Client: My target is a gammaproteobacterial protein annotated as phosphoglycerate kinase: MDAPVTTFDLLRHGEPAGGPRFRGSVDDPLSPAGWAQLETATAGGAWDRVVCSPLRRCREFAEVLARQRGLECRVETDFREISFGLWEGLTSAQVEAAYGAALANFWNDPVAHPPPQGEPLADFCARVETAWQRLIADSRGQRVLVVAHGGTIAMLLRSVLGMPLSHSWRVRMGYAGQARLRLDHTPHGVLMALLRLDPGV

My starting binder is this nanobody: EVQLVESGGGVVQPGRSLRLSCAASGFTLSGYSMHWVRQAPGKGLEWIGNINKKGLTLYNPSLKSLVTISRDDSTNTLYLQMNSLRAEDTAIYYCARASSRRRAKEYWGKGTLVTVSS

Predicted starting complex, target first:
């Protein structure tokens, strides 16, 4: 039987311990609220495998879910969040206080206005895109859950929707937010569609 | 007023078992996701597991064979049973109430210290 359809559910981690802040590479665990958010978000889902970021706020839940359901869980290092450099650990209010308009400039045009010492958006995009193409090739005909970050999911959606890199932050995703992608593997190429976007909490 | 009070900690020998209690007041336990979390000296928080509103449990895979979470709705008390204790299980153990609902407040107890003497 030919199974030409692949489905990806892109799930943003739940709330980390310490509340909302720019984290990037900061490896905070999930809060109890974050665990509850992810349990609710995944309760009705069915998947063949799980892929996750290496960071605790993604990986710890992904591993628990995969174990509970008897699924393969693969850690994809290149799905880790963009590094926010000097903004890491700060709330939006703290960044605004210390850096002024830099925060608004970052949201409006992140290519031109990266956080100080942050990972350039083009480099982030390149590593995520390479991992994405590999995942597509390895997942033909499967239902795959990807547990990752707001930035990583934005790059995947940018890829599928053909968005300019400078507009990557235009899709908002709250904690435990989800996006469903459908890939149809035709003789003439892979057709990709975004089927659902649930903003989370 | 929502309160969570952990008890049952203390000094225990390696290989023994210990049951921790979390007495809840100001709310009904079965209406929420209830969690156990621990923090060993000099280390970060480690999630142990939870029991959700439907009574289903989920555990940290590294601890799954060693711990059991239960609740008694008649006494509004959450329990953590720990077996085959090791020195690395020395930690402050916290219970916490969580909800997946938007803007829901998270509540924690003050913790109870478990010391596994080696």

Where do they meet?

Consultant: On a mostly helical patch of the target, spanning Pro32 to Thr40 and including Val64 and Gln68. Numbering is sequential along each chain, not by an antibody scheme. All structures and binding effects here are computed estimates, untested by experiment. Each candidate is built on the best design so far, the template.

Client: Binder His35, in CDR1, rests against target Pro32 and Trp35. What does H35W do to complex formation?

Consultant: It is predicted to be strongly disfavoured, with no reliable bound arrangement. Tryptophan's double ring is probably too large for this spot.

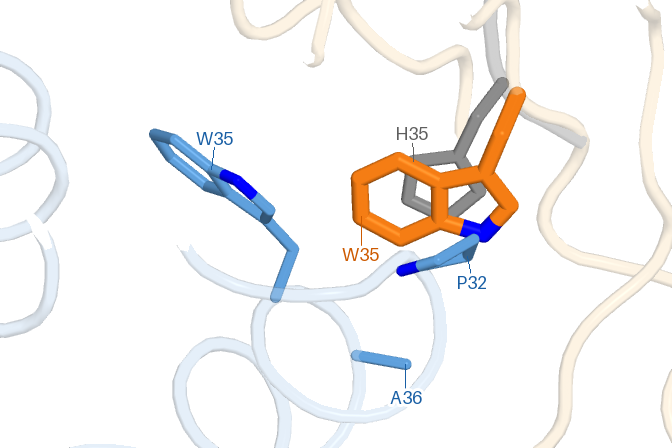
H35W beside target Pro32, Trp35 and Ala36, with the old side chain gray, the new one orange and target residues blue. These views use one predicted model apiece and draw its polar contacts as dashes; some don't hold up in repeat predictions, and the text doesn't count them.

Client: Binder Leu58 touches target Glu39, Val64 and Gln68. In CDR3, Ser100 hydrogen-bonds to target Thr40, and Glu106 to the backbone of target Ala33. With L58D+S100A+E106D, would this be a poorer binder?

Consultant: Yes, a far poorer one in the prediction, without a dependable pose. Charging a hydrophobic contact, removing a hydroxyl and shortening a hydrogen-bonding side chain could each contribute.

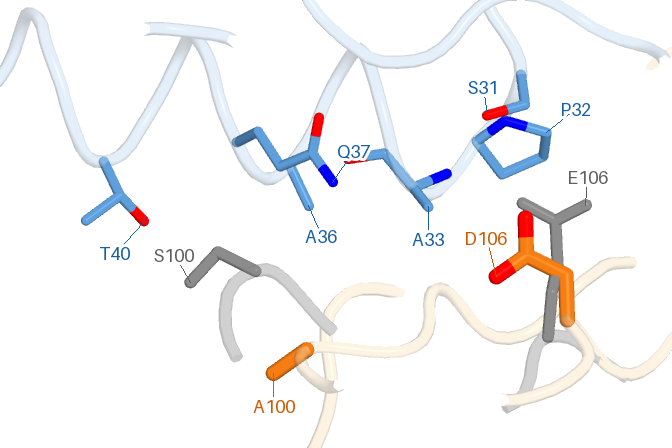
E106D and S100A, overlaid on the template's pose, near target Pro32, Ala33 and Thr40.

Client: Binder Ala98 sits against target Pro32. Is binding lower or higher after A98V?

Consultant: Much lower, as modelled, and no clear docking emerges. Branched valine may crowd a close approach that suits a single methyl group.

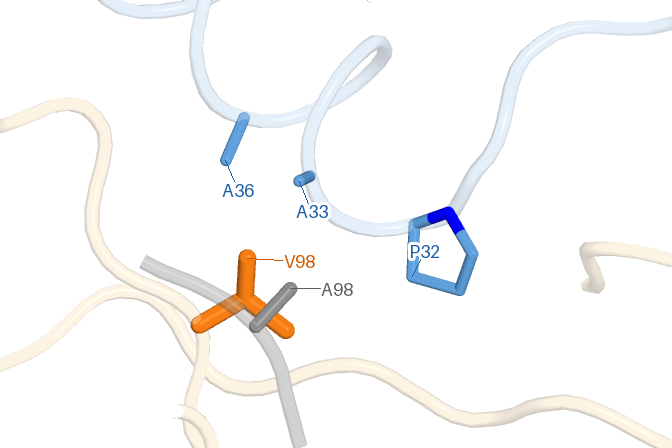
A98V with target Pro32, Ala33 and Ala36.

Client: Binder Leu58 lies on target Val64 and its neighbours, while Ala98 and Glu106 meet target Pro32. Is L58N+A98I+E106H a stronger or weaker candidate?

Consultant: Much weaker, the prediction suggests, with no trustworthy placement. Isoleucine may crowd position 98 as valine seems to, but the three swaps cannot be separated.

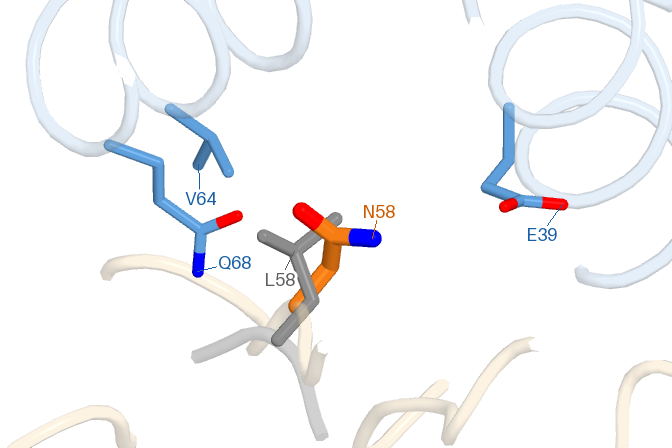
L58N with target Glu39, Val64 and Gln68.

Client: Binder His35 contacts target Pro32 and Trp35, Tyr59 grazes target Val64, and Ser100 bonds to target Thr40. Would H35D+Y59H+S100M help or hurt?

Consultant: It is expected to hurt badly, leaving no convincing complex. A carboxylate against nonpolar rings and the loss of serine's hydroxyl are both plausible causes.

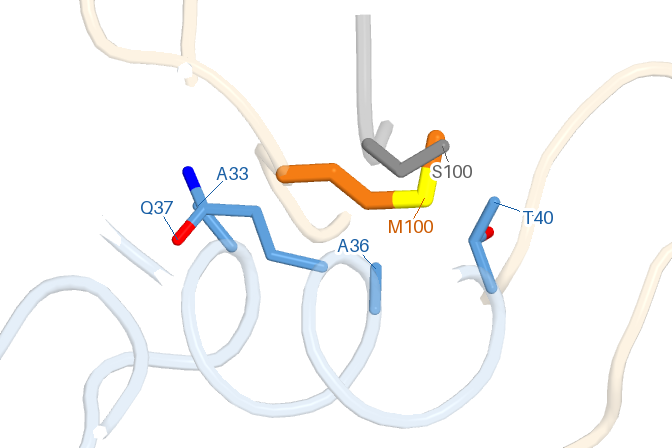
S100M, overlaid on the template's pose, near target Ala36, Gln37 and Thr40.

Client: Binder Lys53 has no lasting contact, and Ser99 only brushes target Ala33 and Ala36. What is the forecast for K53T+S99D?

Consultant: Complex formation is predicted to be favoured, so this becomes the template. Thr53 makes no steady contact either, and Asp99 just skims target Ala36. Binder Glu106 gains packing on target Ala33, while His35 loses target Trp35 and Ser100 loses target Gln37. These contacts don't clearly explain the gain, and neither swap can claim it alone.

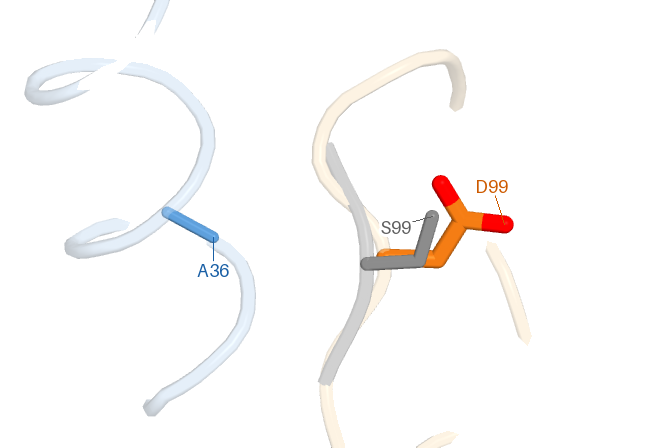
S99D beside target Ala36.

Client: Binder Ala96 also touches target Pro32. Suppose A96V is present: is the binder poorer?

Consultant: Yes, it is predicted to be poorer. Valine still meets Pro32, but binder Leu45 loses its backbone hydrogen bond to target Arg56. The added bulk may nudge the framework away.

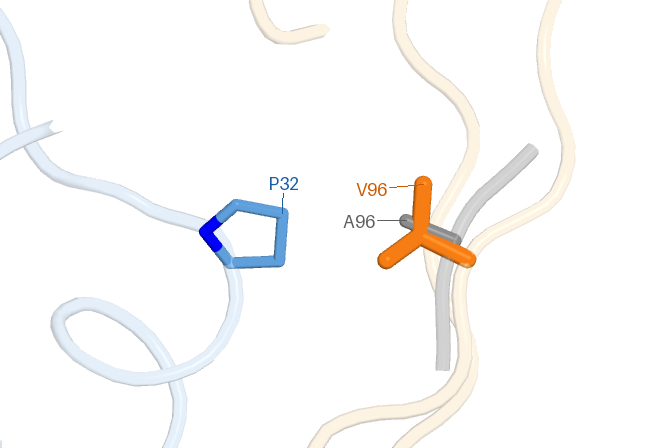
A96V beside target Pro32.

Client: Binder Ser100 lies against target Ala36 and bonds to Thr40. Is binding lower or higher with S100M alone?

Consultant: Predicted binding is far lower, and the pose is uncertain. Methionine is longer and cannot replace the hydroxyl's hydrogen bond, which suggests a need for something small and polar.

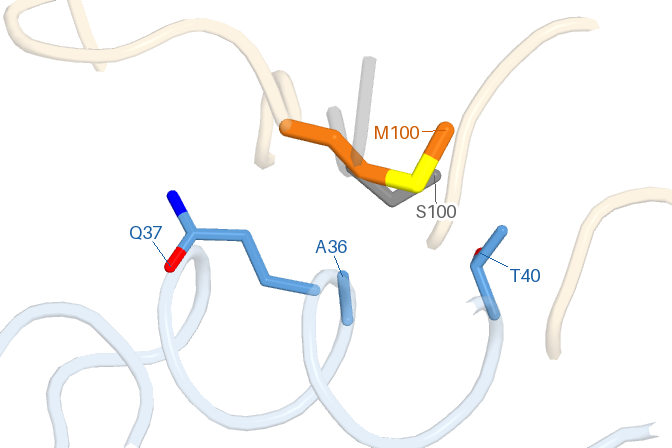
S100M with target Ala36, Gln37 and Thr40.

Client: Binder Glu106 now touches target Pro32 and Ala33, hydrogen-bonding to Ser31 and the Ala33 backbone. Is E106M stronger or weaker?

Consultant: Far weaker, by the prediction. Methionine touches target Ala33 and Ala36 but makes neither bond, and the binder shifts: its His35 and Ala96 leave target Pro32, which its Val37 and Leu45 meet instead. The carboxylate probably fixes the binder's position by accepting a bond from an exposed backbone amide at the start of the helix.

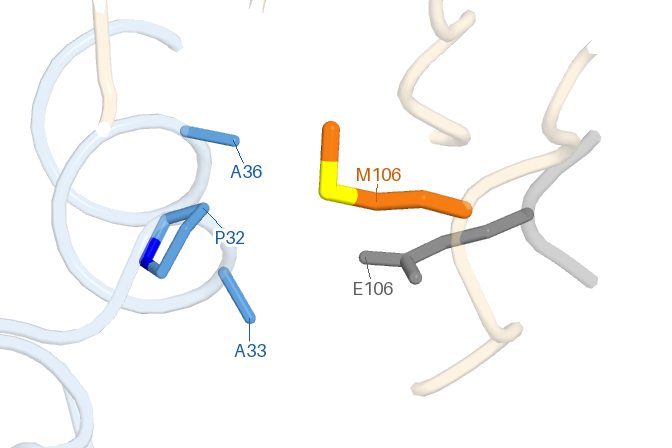
E106M near target Pro32, Ala33 and Ala36, with the template overlaid on the candidate's pose.

Client: Binder Leu58, in CDR2, currently contacts target Val64 and Gln68. Would L58M help or hurt the interaction?

Consultant: It is predicted to help, and is carried forward. Methionine keeps both contacts and adds target Glu39 and Phe61, while the backbone of binder Thr57 gains a hydrogen bond to Gln68. A longer, flexible hydrophobic chain seems to fit better between the two helices.

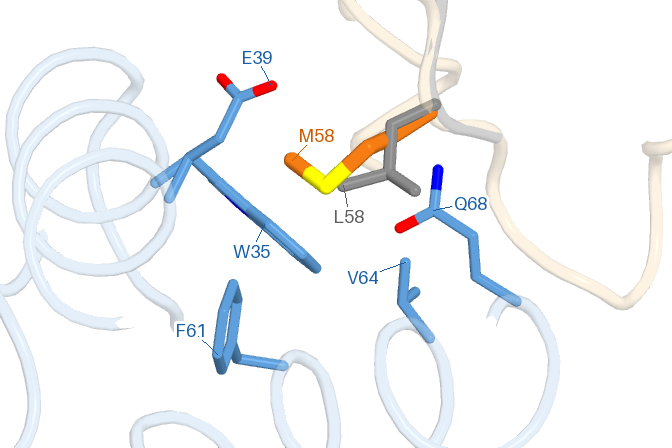
L58M among target Trp35, Glu39, Phe61, Val64 and Gln68.

Client: Binder Leu29 has no regular contact, and Leu56 grazes target Glu39. Binder Arg103 touches target Tyr175 and Val201, bonds to the latter's backbone, and lies near target Arg12. How does L29I+L56N+R103E affect complex formation?

Consultant: It is predicted to be favoured, and all three swaps join the template. None of the new residues holds a steady contact, and binder Glu106 loses its bond to target Ser31 and its packing on Ala33. Relieving repulsion between the two arginines might outweigh the losses, but no candidate isolates R103E.

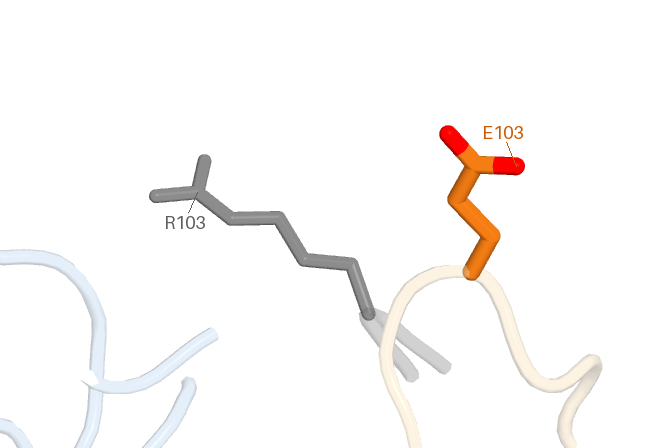
R103E, with the earlier binder overlaid on the new pose and no target residue close enough to draw.

Client: Binder Ala98 now touches both target Pro32 and Ala33. Would A98V make this template a poorer binder?

Consultant: Yes, poorer as modelled, though this time a pose holds. Valine keeps both contacts and binder Glu106 regains those it just lost, but Ala96 leaves target Pro32, and Ser100 stops packing on target Ala36 and Gln37. Valine may prop its neighbours off the helix.

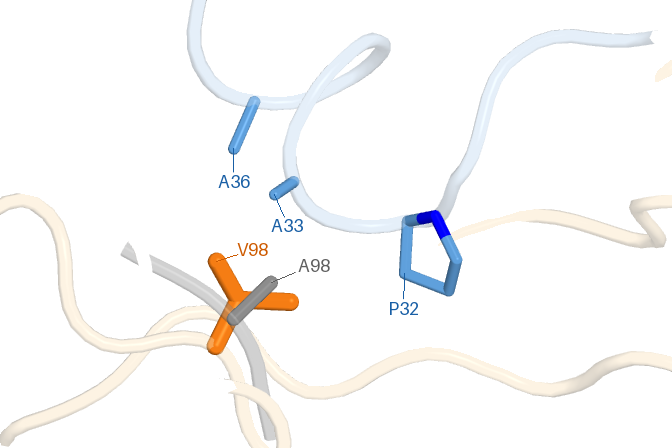
A98V near target Pro32, Ala33 and Ala36.

Client: Binder Gly31 has no stable contact, Ala98 meets target Pro32 and Ala33, and Ser100 meets target Ala36, Gln37 and Thr40. Is binding lower or higher after G31D+A98V+S100D?

Consultant: Lower, in the prediction. Val98 keeps its contacts, but neither aspartate engages the target steadily, so the Thr40 bond disappears. Binder Met58 also loses target Gln68. Since A98V alone is already unfavourable, the aspartates' share is unclear.

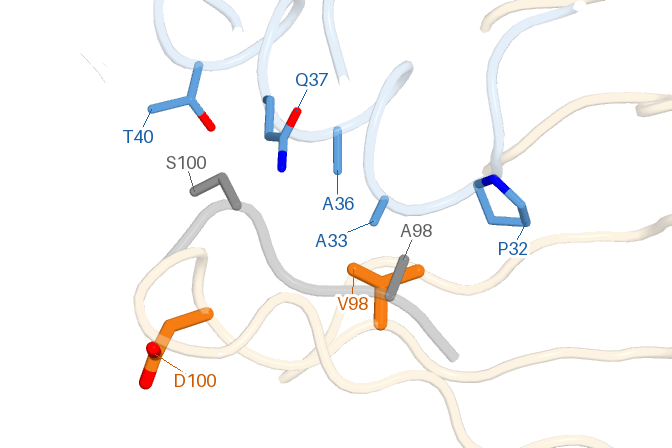
A98V and S100D with target Pro32, Ala33, Ala36, Gln37 and Thr40.

Client: Binder Thr57 bonds through its backbone to target Gln68. Is T57K a stronger or weaker candidate?

Consultant: Neither; it is predicted to be about equivalent, and the template keeps threonine. Lysine retains the bond, presumably because it needs only the main chain. Binder Met58 picks up target Phe61, a contact that comes and goes.

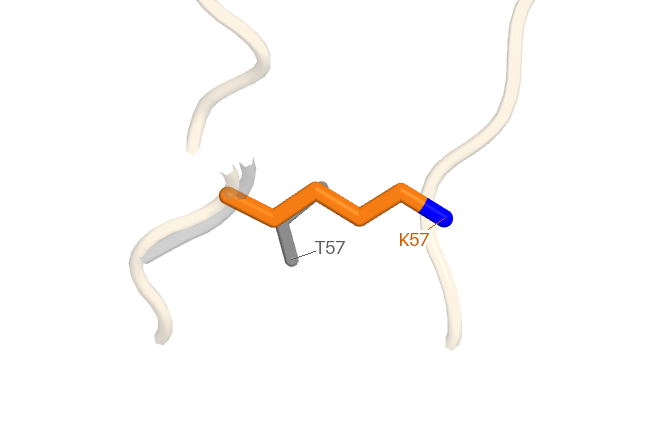
T57K, with no target residue close enough to draw.

Client: Binder Arg102 leans on target Val201. Would R102P help or hurt?

Consultant: Neither, really: predicted binding is about the same, so arginine stays. Proline also touches Val201, suggesting that this contact needs some hydrocarbon surface and no positive charge.

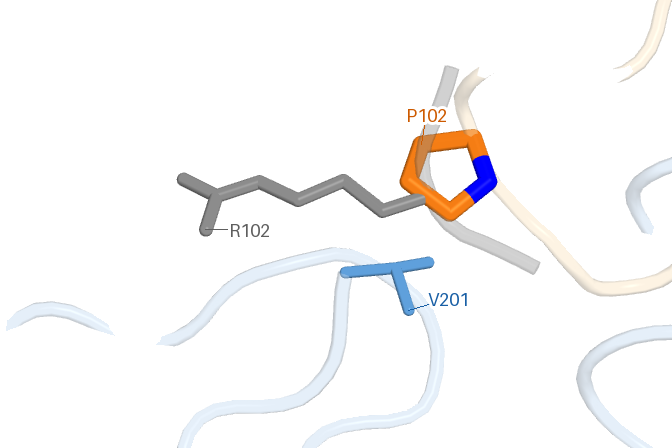
R102P beside target Val201.

Client: Binder Met58 contacts target Glu39, Val64 and Gln68, Asp99 skims target Ala33 and Ala36, and Ser100 bonds to target Thr40. What is expected of M58L+D99G+S100K?

Consultant: Complex formation is predicted to be strongly disfavoured, with no credible docking. This undoes the favourable methionine swap, may loosen CDR3 through glycine, and puts a long charged chain in serine's place. Any of these could matter.

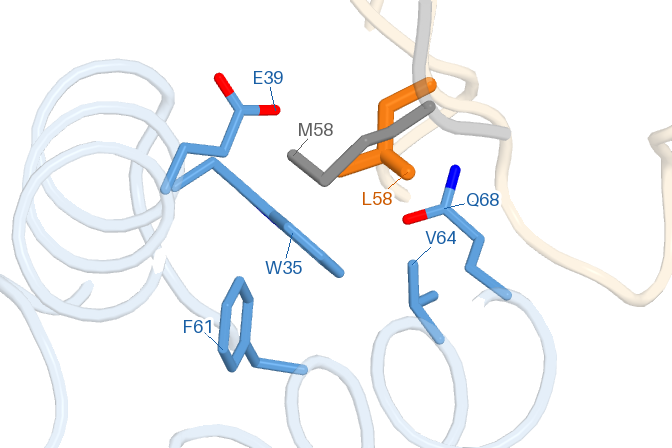
M58L among target Trp35, Glu39, Phe61, Val64 and Gln68.

Client: Binder Thr57 has its backbone bond to target Gln68, and Glu106 touches target Pro32 while bonding to Ala33. Suppose T57Y+E106W is present: is the binder poorer?

Consultant: Yes, far poorer by prediction, and no pose is well supported. Losing the carboxylate is the likelier cause, given E106M and the tolerance for lysine at 57, though tyrosine may contribute.

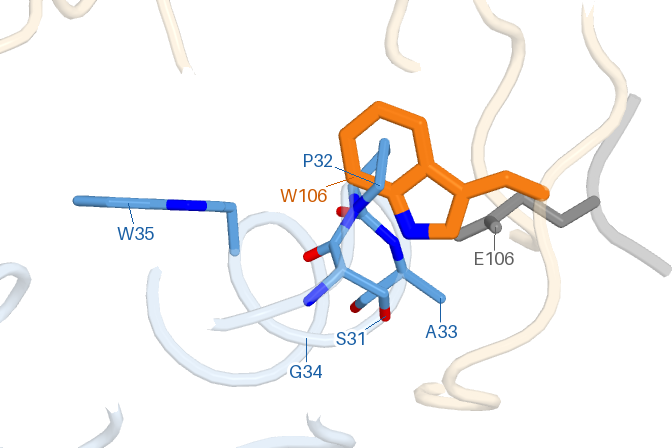
E106W, overlaid on the template's pose, near target Ser31, Pro32, Ala33 and Trp35.

Client: Which design comes out best overall?

Consultant: The one carrying L29I+K53T+L56N+L58M+S99D+R103E, predicted to bind far better than the start: EVQLVESGGGVVQPGRSLRLSCAASGFTISGYSMHWVRQAPGKGLEWIGNINTKGNTMYNPSLKSLVTISRDDSTNTLYLQMNSLRAEDTAIYYCARADSRREAKEYWGKGTLVTVSS

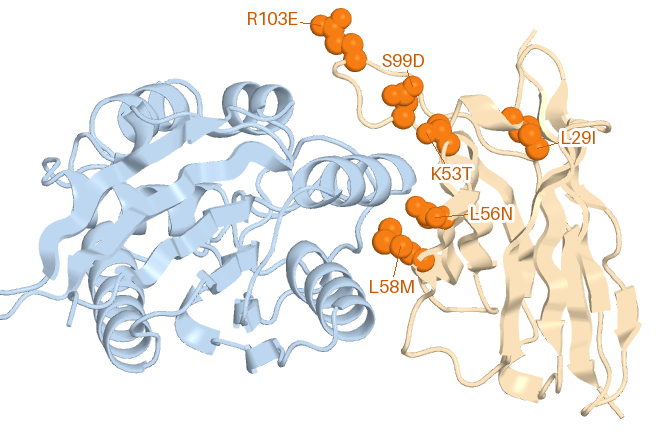
The final complex, with the target pale blue, the binder pale orange and side chains that differ from the start as orange spheres.

Client: So what does this target want from a binder?

Consultant: The predictions favour a close fit around target Pro32, supplied by binder His35, Ala96, Ala98, Glu106 and Trp108, with positions 96 and 98 kept small. They also favour two polar anchors on that helix: glutamate at 106 for the backbone of target Ala33, and serine at 100 for target Thr40.

At binder position 58, flexible, hydrophobic methionine is preferred over leucine for spanning target Glu39, Val64 and Gln68. Around it, binder Asn50 and Asn52 hydrogen-bond to target Glu39, Trp47 covers target Trp35, and Pro61 meets target Val64. The backbones of binder Leu45 and Thr57 bond to target Arg56 and Gln68, respectively.

Binder positions 57 and 102 tolerate the single swaps tried. The predictions argue against extra bulk at 35, 96 or 98, against replacing the hydrogen-bonding side chains at 100 and 106, and, more tentatively, against positive charge near target Arg12.